# Tuning an antibody Fv against Sulfitobacter succinate dehydrogenase

The target, succinate dehydrogenase from Sulfitobacter (possibly one domain): MIRACLFTAIVALSACAEVQTAADKTGRKAATSAVTEVIAINFPQVPKPLIETFTGCIIDNAAAVEVRELAKASIVGVDDDTVAVVRNVMSRPATQTCLRDRALTSL

The starting Fv, numbered sequentially along each chain: VH: QITLKESGPTLVKPTQTLTLTCTFSGFSLSTSGVTVSWIRQPPGKALEWLASINYNDVKYNNPSLKSRLTVTKDTSKNQVVLTMTNMDPVDTATYYCARWGYNGDDDEESAVWGQGTLVTVSS VL: DIQMTQSPSSLSTSVGDRVTITCRASQGIFLFLAWYQQKPGKAPKLLIYAASRLASGVASRFSGSGSGTDFTFTISSLQPEDVATYFCQQHFSNSYTFGQGTKLEIK

Folding the sequences together gives this model.
Amino acid sequence: MIRACLFTAIVALSACAEVQTAADKTGRKAATSAVTEVIAINFPQVPKPLIETFTGCIIDNAAAVEVRELAKASIVGVDDDTVAVVRNVMSRPATQTCLRDRALTSL
Amino acid sequence: QITLKESGPTLVKPTQTLTLTCTFSGFSLSTSGVTVSWIRQPPGKALEWLASINYNDVKYNNPSLKSRLTVTKDTSKNQVVLTMTNMDPVDTATYYCARWGYNGDDDEESAVWGQGTLVTVSS
Amino acid sequence: DIQMTQSPSSLSTSVGDRVTITCRASQGIFLFLAWYQQKPGKAPKLLIYAASRLASGVASRFSGSGSGTDFTFTISSLQPEDVATYFCQQHFSNSYTFGQGTKLEIK
């Protein structure tokens, strides 16, 4: 990957960035779908108006490996491991701060 | 008015299976955001959550007890049933069912408990 | 599994005094924290939900604060009818755990 980008430097830098941006968008969209499903089904205590806020805060504070795991779950199906990833990210201090900042204005 | 009532045996022998029924009125378990839970309290001790079942049939069991617990619902009878296997004298407690949910359109949280039923596990 | 550590385990104070009880979660639970009052022989009664919101019909001398891991329950001026055991409870995770309780007595 790195060697391919360097080999076709000027034109490929734009193409590598565009491919990376498109892959990031697709991965976040897929992960968003999985997280939304997890929250709607497994966290009924989250009010419906706040599901989008919770999803956004979780995706914004997930590590890259966690986003990839969540994106895979949108394709192969949500399971107990997926729920565990969402719970772990949701409990993270940065995610809690995000939720406090965004959701409290809605409560 | 929301009400819940626990029913079942008040005395069981060690190793027997306990089955408790929560019969409720004033709400539907099909209503979004509604959860019915089982909680127990040994005499003079803290509350311990056992199991929950929510409106979309998702179930949760206390991990320290999960192999012993089964929770099911019958929406046509307004009932939730707890089954707990291999009873032991340390399981002697008051058993409660409770409903957690929102009033109306998710704007006020509420929790309503049954009166509880004492279950004694003894030879 | 989220552990709830409540402090103190018992408290004896005078009518009219300010009472403070704390609850610490082993992981972040955002605002999914409730406070209950339980009198002998009775089921618990919900006082505070969403960490700080007063339940319907509950006296205004009761209050709650906090988010994340550290939560406080306060009775601004203790009344004789407030003699009870008080519990915190999280409902953020699928394991819905309770604090061990604080027994409140009047001197």
């Amino acid at each position: 990957m790195i060697r391919a980008c360097l080999f076709t430097a000027i034109v490929a830098l734009s193409a590598c960035a565009e491919v990376q941006t498109a892959a990031d968008k697709t991965g976040r969209k897929a992960a968003t779908s999985a997280v939304t499903e997890v929250i709607a089904i497994n966290f009924p205590q989250v009010p419906k108006p706040l599901i989008e806020t919770f999803t956004g805060c979780i995706i914004d504070n997930a590590a890259a490996v966690e986003v990839r795991e969540l994106a895979k779950a949108s394709i192969v199906g949500v399971d107990d491991d997926t729920v565990a990833v969402v719970r772990n990210v949701m409990s993270r201090p940065a995610t809690q701060t995000c939720l406090r900042d965004r959701a409290l204005t809605s409560l | 008015q929301i009400t819940l009532k626990e029913s079942g045996p008040t005395l069981v022998k060690p190793t027997q299976t306990l089955t408790l029924t929560c019969t409720f009125s004033g709400f539907s378990l099909s209503t979004s955001g509604v959860t019915v839970s089982w909680i127990r309290q040994p005499p003079g001790k803290a509350l311990e959550w056992l199991a929950s079942i929510n409106y979309n049939d998702v179930k949760y069991n206390n991990p320290s007890l999960k192999s012993r617990l089964t929770v099911t619902k019958d929406t046509s009878k307004n009932q939730v049933v707890l089954t707990m296997t291999n009873m032991d004298p340390v399981d002697t407690a008051t058993y409660y069912c409770a409903r957690w949910g929102y009033n109306g359109d998710d704007d006020e949280e509420s929790a309503v408990w049954g009166q509880g039923t004492l279950v004694t596990v003894s030879s | 599994d989220i552990q709830m550590t409540q402090s103190p385990s018992s408290l004896s104070t005078s009518v009219g005094d300010r009472v403070t009880i704390t609850c610490r979660a082993s992981q972040g639970i955002f605002l999914f924290l409730a406070w209950y009052q339980q009198k002998p022989g009775k089921a618990p009664k919900l006082l505070i939900y969403a960490a700080s919101r007063l339940a319907s019909g509950v006296a205004s001398r009761f209050s709650g604060s906090g988010s994340g891991t550290d939560f406080t329950f306060t009775i601004s001026s203790l009344q004789p009818e407030d003699v009870a055991t008080y519990f915190c409870q999280q409902h953020f995770s699928n394991s819905y755990t309770f604090g061990q309780g604080t027994k409140l007595e009047i001197k």

All structures and binding outcomes here are computed predictions, not measurements.

## Heavy-chain G104Q

Heavy-chain Gly104, in CDR-H3, makes no lasting contact with the target. What happens when it becomes glutamine?

Prediction: The modelled interface improves greatly. Gln104 hydrogen-bonds to the target backbone at Pro44, Val46 and Lys48 and rests against Pro47 and Lys48. Its long amide side chain probably bridges a gap that glycine leaves open. This variant becomes the parent sequence, the basis for further changes.

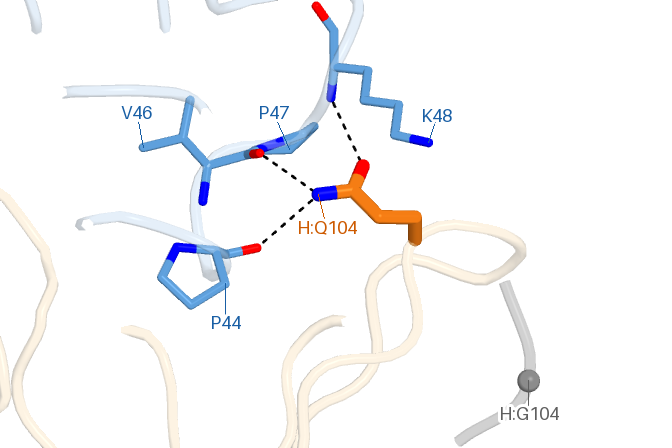
Heavy-chain G104Q, with the old residue gray, the new one orange, and target Pro44, Val46, Pro47 and Lys48 blue. Dashes in these pictures mark polar contacts in a single prediction; only those that persist from model to model count as bonds in the text.

## Heavy-chain T35I/D105E/D107I

Heavy-chain Thr35 (CDR-H1) and Asp105 (CDR-H3) have no stable target partners, while Asp107 (CDR-H3) grazes target Pro47. How do two isoleucines and a longer acid fare?

Prediction: The modelled interface improves, and all three changes are kept. Ile35 meets target Pro44, Glu105 forms a salt bridge with target Lys48, and Ile107 settles against target Pro47, Leu50 and Leu107. Nonpolar packing and charge pairing may both help, but their shares cannot be separated.

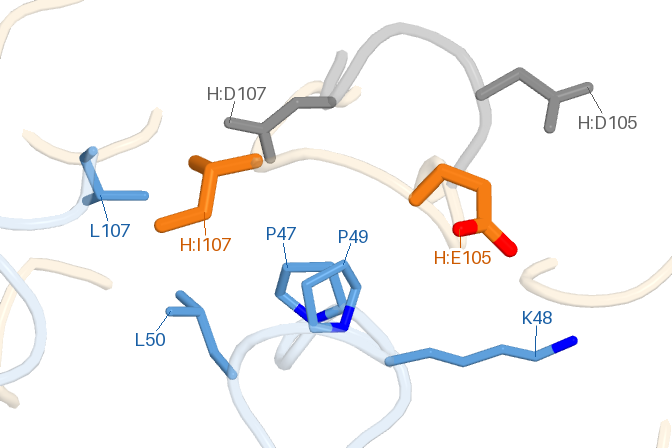
Heavy-chain D105E/D107I beside target Pro47, Lys48, Pro49, Leu50 and Leu107.

## Light-chain F32Q

Light-chain Phe32, in CDR-L1, lies against target Gln45, Val46 and Phe54. What does glutamine do here?

Prediction: The modelled interface deteriorates sharply, and the parent sequence stays. The Fv has no reliable placement on the target, suggesting that a polar amide cannot replace a ring against valine and phenylalanine.

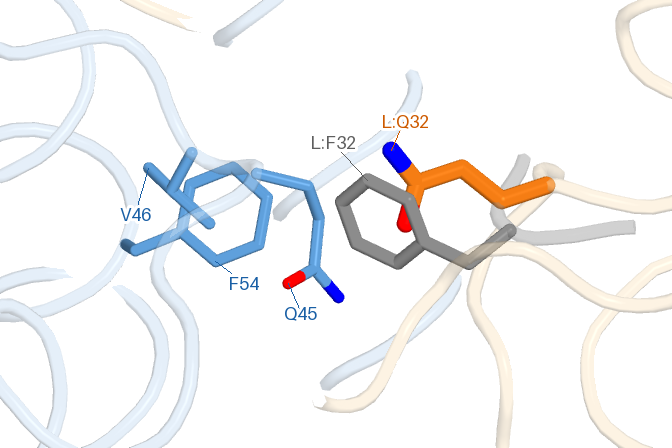
Light-chain F32Q beside target Gln45, Val46 and Phe54.

## Heavy-chain E105F

Heavy-chain Glu105 pairs with target Lys48. What follows from trading its charge for an aromatic ring?

Prediction: A large deterioration of the modelled interface follows, so Glu105 remains. Phe105 finds no steady partner, and heavy-chain Gln104 loses its hydrogen bonds to target Pro44 and Lys48. The acid may help hold this stretch of CDR-H3 in position.

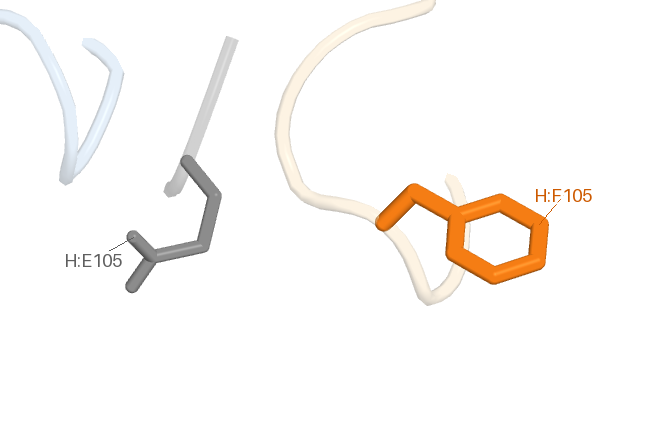
Heavy-chain E105F, with no target residue near enough to draw.

## Heavy-chain I35T/Q104G with light-chain H91S

Heavy-chain Ile35 touches target Pro44, and heavy-chain Gln104 bonds to target Pro44 and Lys48. The backbone of light-chain His91 (CDR-L3) bonds to target Gln45. What if the first two revert and the histidine becomes serine?

Prediction: The modelled interface deteriorates severely, with no dependable pose, and the variant is dropped. Losing Gln104 is a plausible cause given its earlier effect alone, though the other changes may contribute.

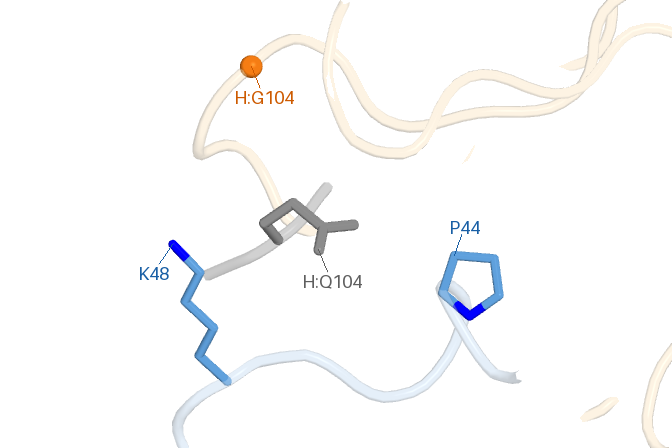
Heavy-chain Q104G beside target Pro44 and Lys48.

## Heavy-chain I35F/N103V

Heavy-chain Ile35 rests on target Pro44, and heavy-chain Asn103 (CDR-H3) skims target Pro44 and Pro47. How do phenylalanine and valine compare?

Prediction: The modelled interface deteriorates markedly, and neither change is kept. Phe35 still reaches target Pro44, but Val103 has no lasting contact. Hydrogen bonds disappear from heavy-chain Gln104 to target Pro44 and Lys48, as does one from light-chain Gly28 to target Ser91. The bulkier ring or the branched valine may shift the loops.

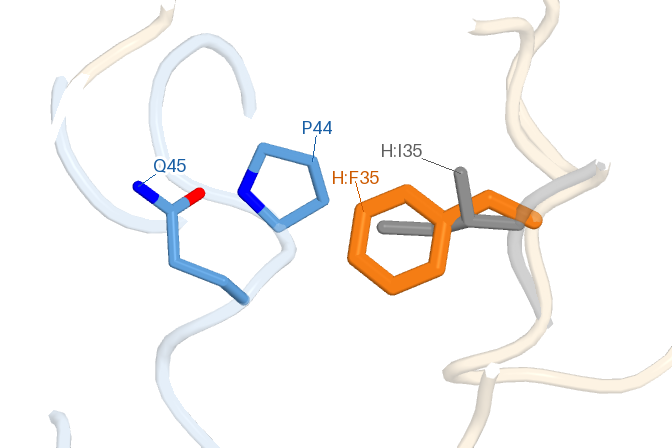
Heavy-chain I35F beside target Pro44 and Gln45.

## Heavy-chain G33V with light-chain G28L

Heavy-chain Gly33 (CDR-H1) brushes target Pro44, while light-chain Gly28 (CDR-L1) hydrogen-bonds through its backbone to target Ser91. What comes of giving both a side chain?

Prediction: The modelled interface deteriorates greatly, so both glycines stay. No trustworthy pose emerges. One or both sites may need glycine's small size or backbone freedom.

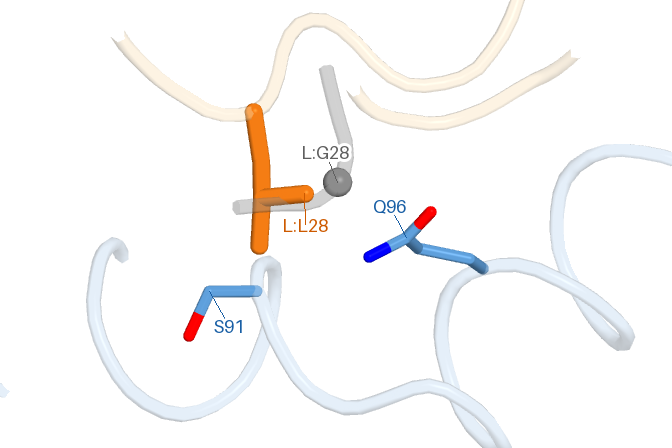
Light-chain G28L beside target Ser91 and Gln96.

## Light-chain F32N/F92L/S93Q

Light-chain Phe32 contacts target Gln45, Val46 and Phe54. In CDR-L3, Phe92 lies on target Met90 and Ser91 and bonds through its backbone to target Gln45, while Ser93 meets target Arg87. What results from replacing all three?

Prediction: The modelled interface deteriorates steeply, leaving the placement uncertain and the parent sequence unchanged. As with F32Q, an amide replaces the ring at position 32, which could be explanation enough. The effects at 92 and 93 are unresolved.

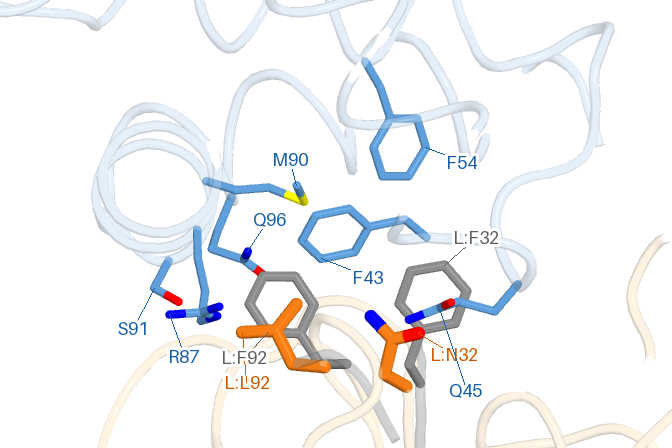
Light-chain F32N/F92L among target residues including Gln45, Phe54, Met90 and Ser91.

## Heavy-chain N56H/V58L/E105L

In heavy-chain CDR-H2, Asn56 lightly touches target Ala40 and Ile41, and Val58 grazes target Ile41 and Asn42. What if both grow while leucine replaces heavy-chain Glu105, the partner of target Lys48?

Prediction: The modelled interface deteriorates strongly, and the variant is set aside. His56 and Leu58 both pack against target Ile41, but Leu105 has no steady contact, and heavy-chain Gln104 again loses its hydrogen bonds. The resemblance to E105F points to the missing acid.

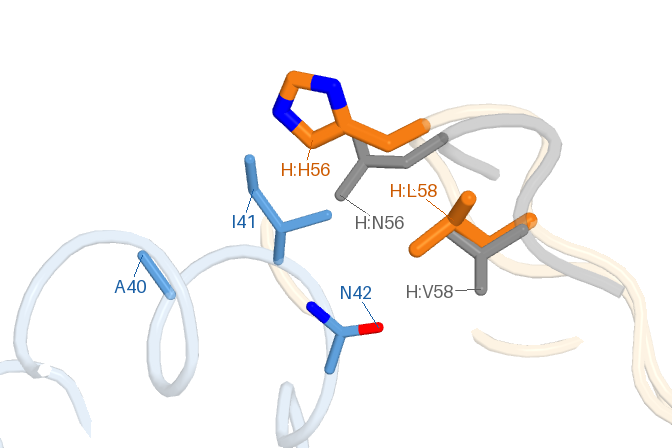
Heavy-chain N56H/V58L beside target Ala40, Ile41 and Asn42.

## Light-chain F30Q

Light-chain Phe30 (CDR-L1) sits against target Phe54, Leu99 and Ala103, with its backbone bonded to target Gln96. How does glutamine suit this site?

Prediction: The modelled interface deteriorates sharply, and Phe30 is retained. No convincing pose is found, probably because this hydrophobic patch on the target's helices needs a large nonpolar partner.

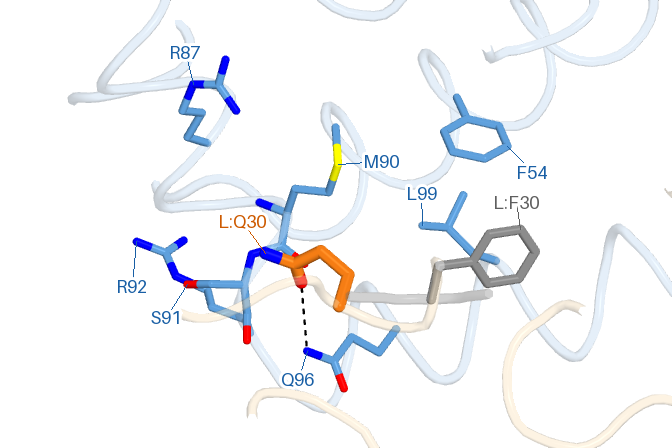
Light-chain F30Q among target residues including Phe54, Gln96 and Leu99.

## Heavy-chain Y60Q with light-chain I29N

Heavy-chain Tyr60 (CDR-H2) only skims target Ile41 and Asn42, and light-chain Ile29 (CDR-L1) just reaches target Gln96. What do amides do at these positions?

Prediction: The modelled interface deteriorates heavily, with no reliable pose, and both changes are discarded. Such faint contacts do not explain the result; either residue might support the shape of its own loop.

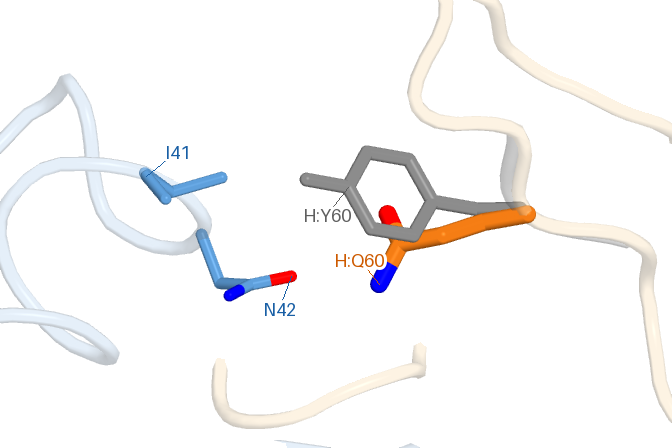
Heavy-chain Y60Q beside target Ile41 and Asn42.

## Heavy-chain Q104S/I107D

Heavy-chain Gln104 bonds to target Pro44 and Lys48, and heavy-chain Ile107 covers target Pro47, Leu50 and Leu107. What happens with serine and the original aspartate?

Prediction: The modelled interface deteriorates greatly, so the parent sequence stands. Neither new residue holds a target contact. Serine is probably too short to reach the target backbone, and a charged aspartate is a poor match for the nonpolar patch.

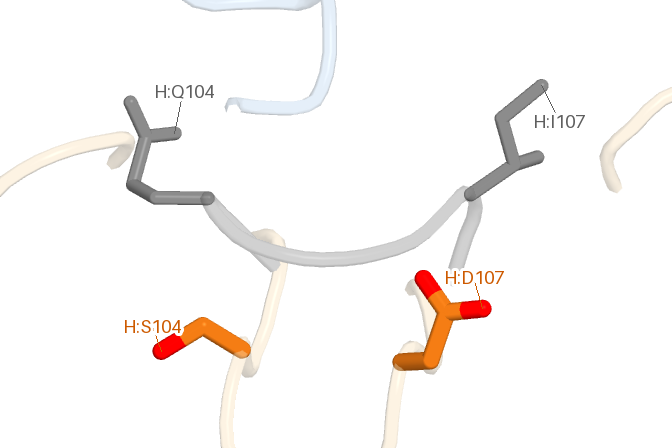
Heavy-chain Q104S/I107D, with no target residue near enough to draw.

## Heavy-chain V58I with light-chain H91N

Heavy-chain Val58 brushes target Ile41 and Asn42, and the backbone of light-chain His91 bonds to target Gln45. What is the effect of isoleucine and asparagine?

Prediction: The modelled interface improves, and this variant becomes the parent sequence. Both positions keep their contacts, but hydrogen bonds appear elsewhere: heavy-chain Asn56 to the backbone of target Ile41, heavy-chain Tyr60 to target Asn42, and light-chain Asn94 to that residue's backbone. Heavy-chain Ile35 loses its packing with target Pro44, as does light-chain Ser93 with target Arg87. The benefit seems indirect and could come from either change.

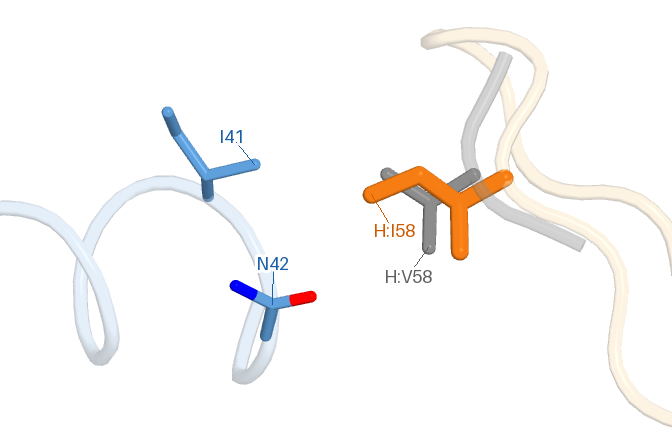
Heavy-chain V58I beside target Ile41 and Asn42.

## Heavy-chain Y102D with light-chain F30T

Heavy-chain Tyr102 (CDR-H3) lies over target Pro44 and Gln45, and light-chain Phe30 meets target Phe54, Leu99 and Ala103. How do smaller, polar residues fare?

Prediction: The modelled interface deteriorates severely, and both rings stay. The Fv cannot be placed with confidence. This fits the result of F30Q, although the separate effect of Asp102 is unknown.

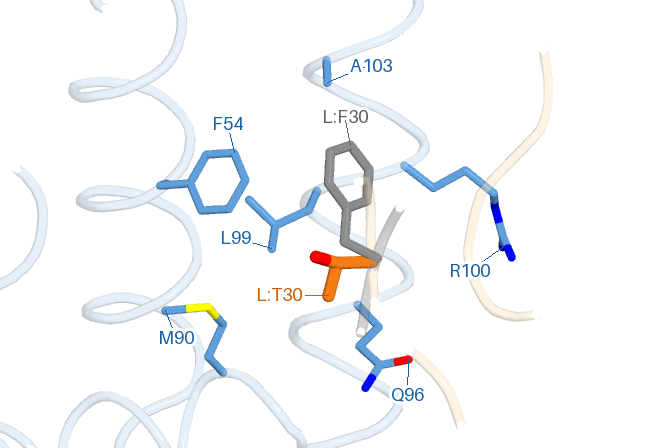
Light-chain F30T among target residues including Phe54, Leu99 and Ala103.

## Heavy-chain V36L/Y102F/D106E

Heavy-chain Val36 (CDR-H1) has no stable target contact. In CDR-H3, Tyr102 covers target Pro44 and Gln45, and Asp106 grazes target Pro47. What do three conservative changes bring?

Prediction: The modelled interface deteriorates, and none is adopted. Phe102 preserves the ring's packing, while Leu36 and Glu106 lack steady partners. Light-chain Gly28 and Ile29 each lose a backbone hydrogen bond, to target Ser91 and Gln96 respectively, perhaps through a shift in how the Fv sits.

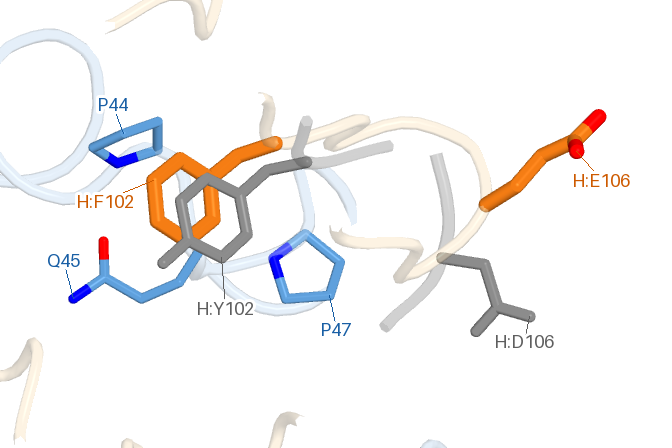
Heavy-chain Y102F/D106E beside target Pro44, Gln45 and Pro47.

## Heavy-chain D106E

Heavy-chain Asp106 makes only glancing contact with target Pro47. What if it alone is lengthened?

Prediction: The modelled interface deteriorates, so Asp106 remains. Glu106 holds no target contact, and light-chain Ile29 again loses its bond to target Gln96. This change may account for the previous result, though local contacts do not explain its effect on the other chain.

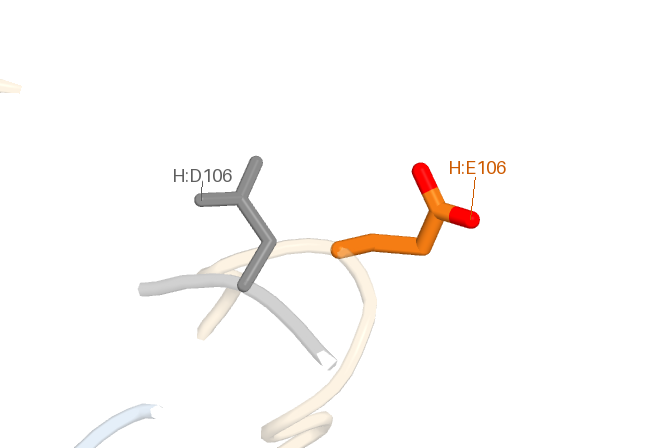
Heavy-chain D106E, with no target residue near enough to draw.

## What this target wants from a binder

The best design carries heavy-chain T35I/V58I/G104Q/D105E/D107I and light-chain H91N. Its modelled interface is confidently predicted and greatly improved over the start.

Its sequence: VH: QITLKESGPTLVKPTQTLTLTCTFSGFSLSTSGVIVSWIRQPPGKALEWLASINYNDIKYNNPSLKSRLTVTKDTSKNQVVLTMTNMDPVDTATYYCARWGYNQEDIEESAVWGQGTLVTVSS VL: DIQMTQSPSSLSTSVGDRVTITCRASQGIFLFLAWYQQKPGKAPKLLIYAASRLASGVASRFSGSGSGTDFTFTISSLQPEDVATYFCQQNFSNSYTFGQGTKLEIK

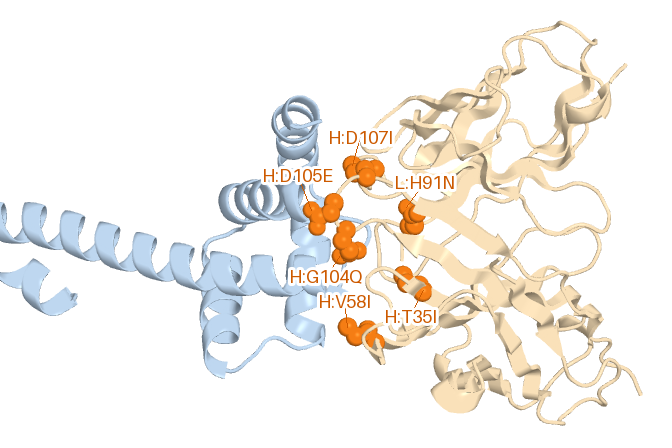
The final complex, with the target pale blue, the binder pale orange and the changed side chains as orange spheres.

On the light chain, the predictions favor aromatic rings at 30 and 32, against the hydrophobic surface around target Phe54. Light-chain Phe92 adds packing with target Met90, while the backbones of light-chain 28 to 30, 91 and 92 bond to target Ser91, Gln96 and Gln45.

On the heavy chain, they favor glutamine at 104 to reach exposed target backbone, and a nonpolar residue at 107 for target Pro47, Leu50 and Leu107. A ring at 102 covers target Pro44 and Gln45. Glutamate is preferred at 105, although its salt bridge is not among the final design's main contacts. Heavy-chain Ile58 and light-chain Asn91 are favored as a pair, accompanied by hydrogen bonds to target Ile41 and Asn42.

The predictions disfavor polar replacements for light-chain Phe30 and Phe32, hydrophobic residues at heavy-chain 105, and a longer acid at heavy-chain 106. Combined changes also suggest caution about enlarging heavy-chain Gly33 and light-chain Gly28, or putting amides at heavy-chain 60 and light-chain 29: a residue with little target contact is not necessarily free to change.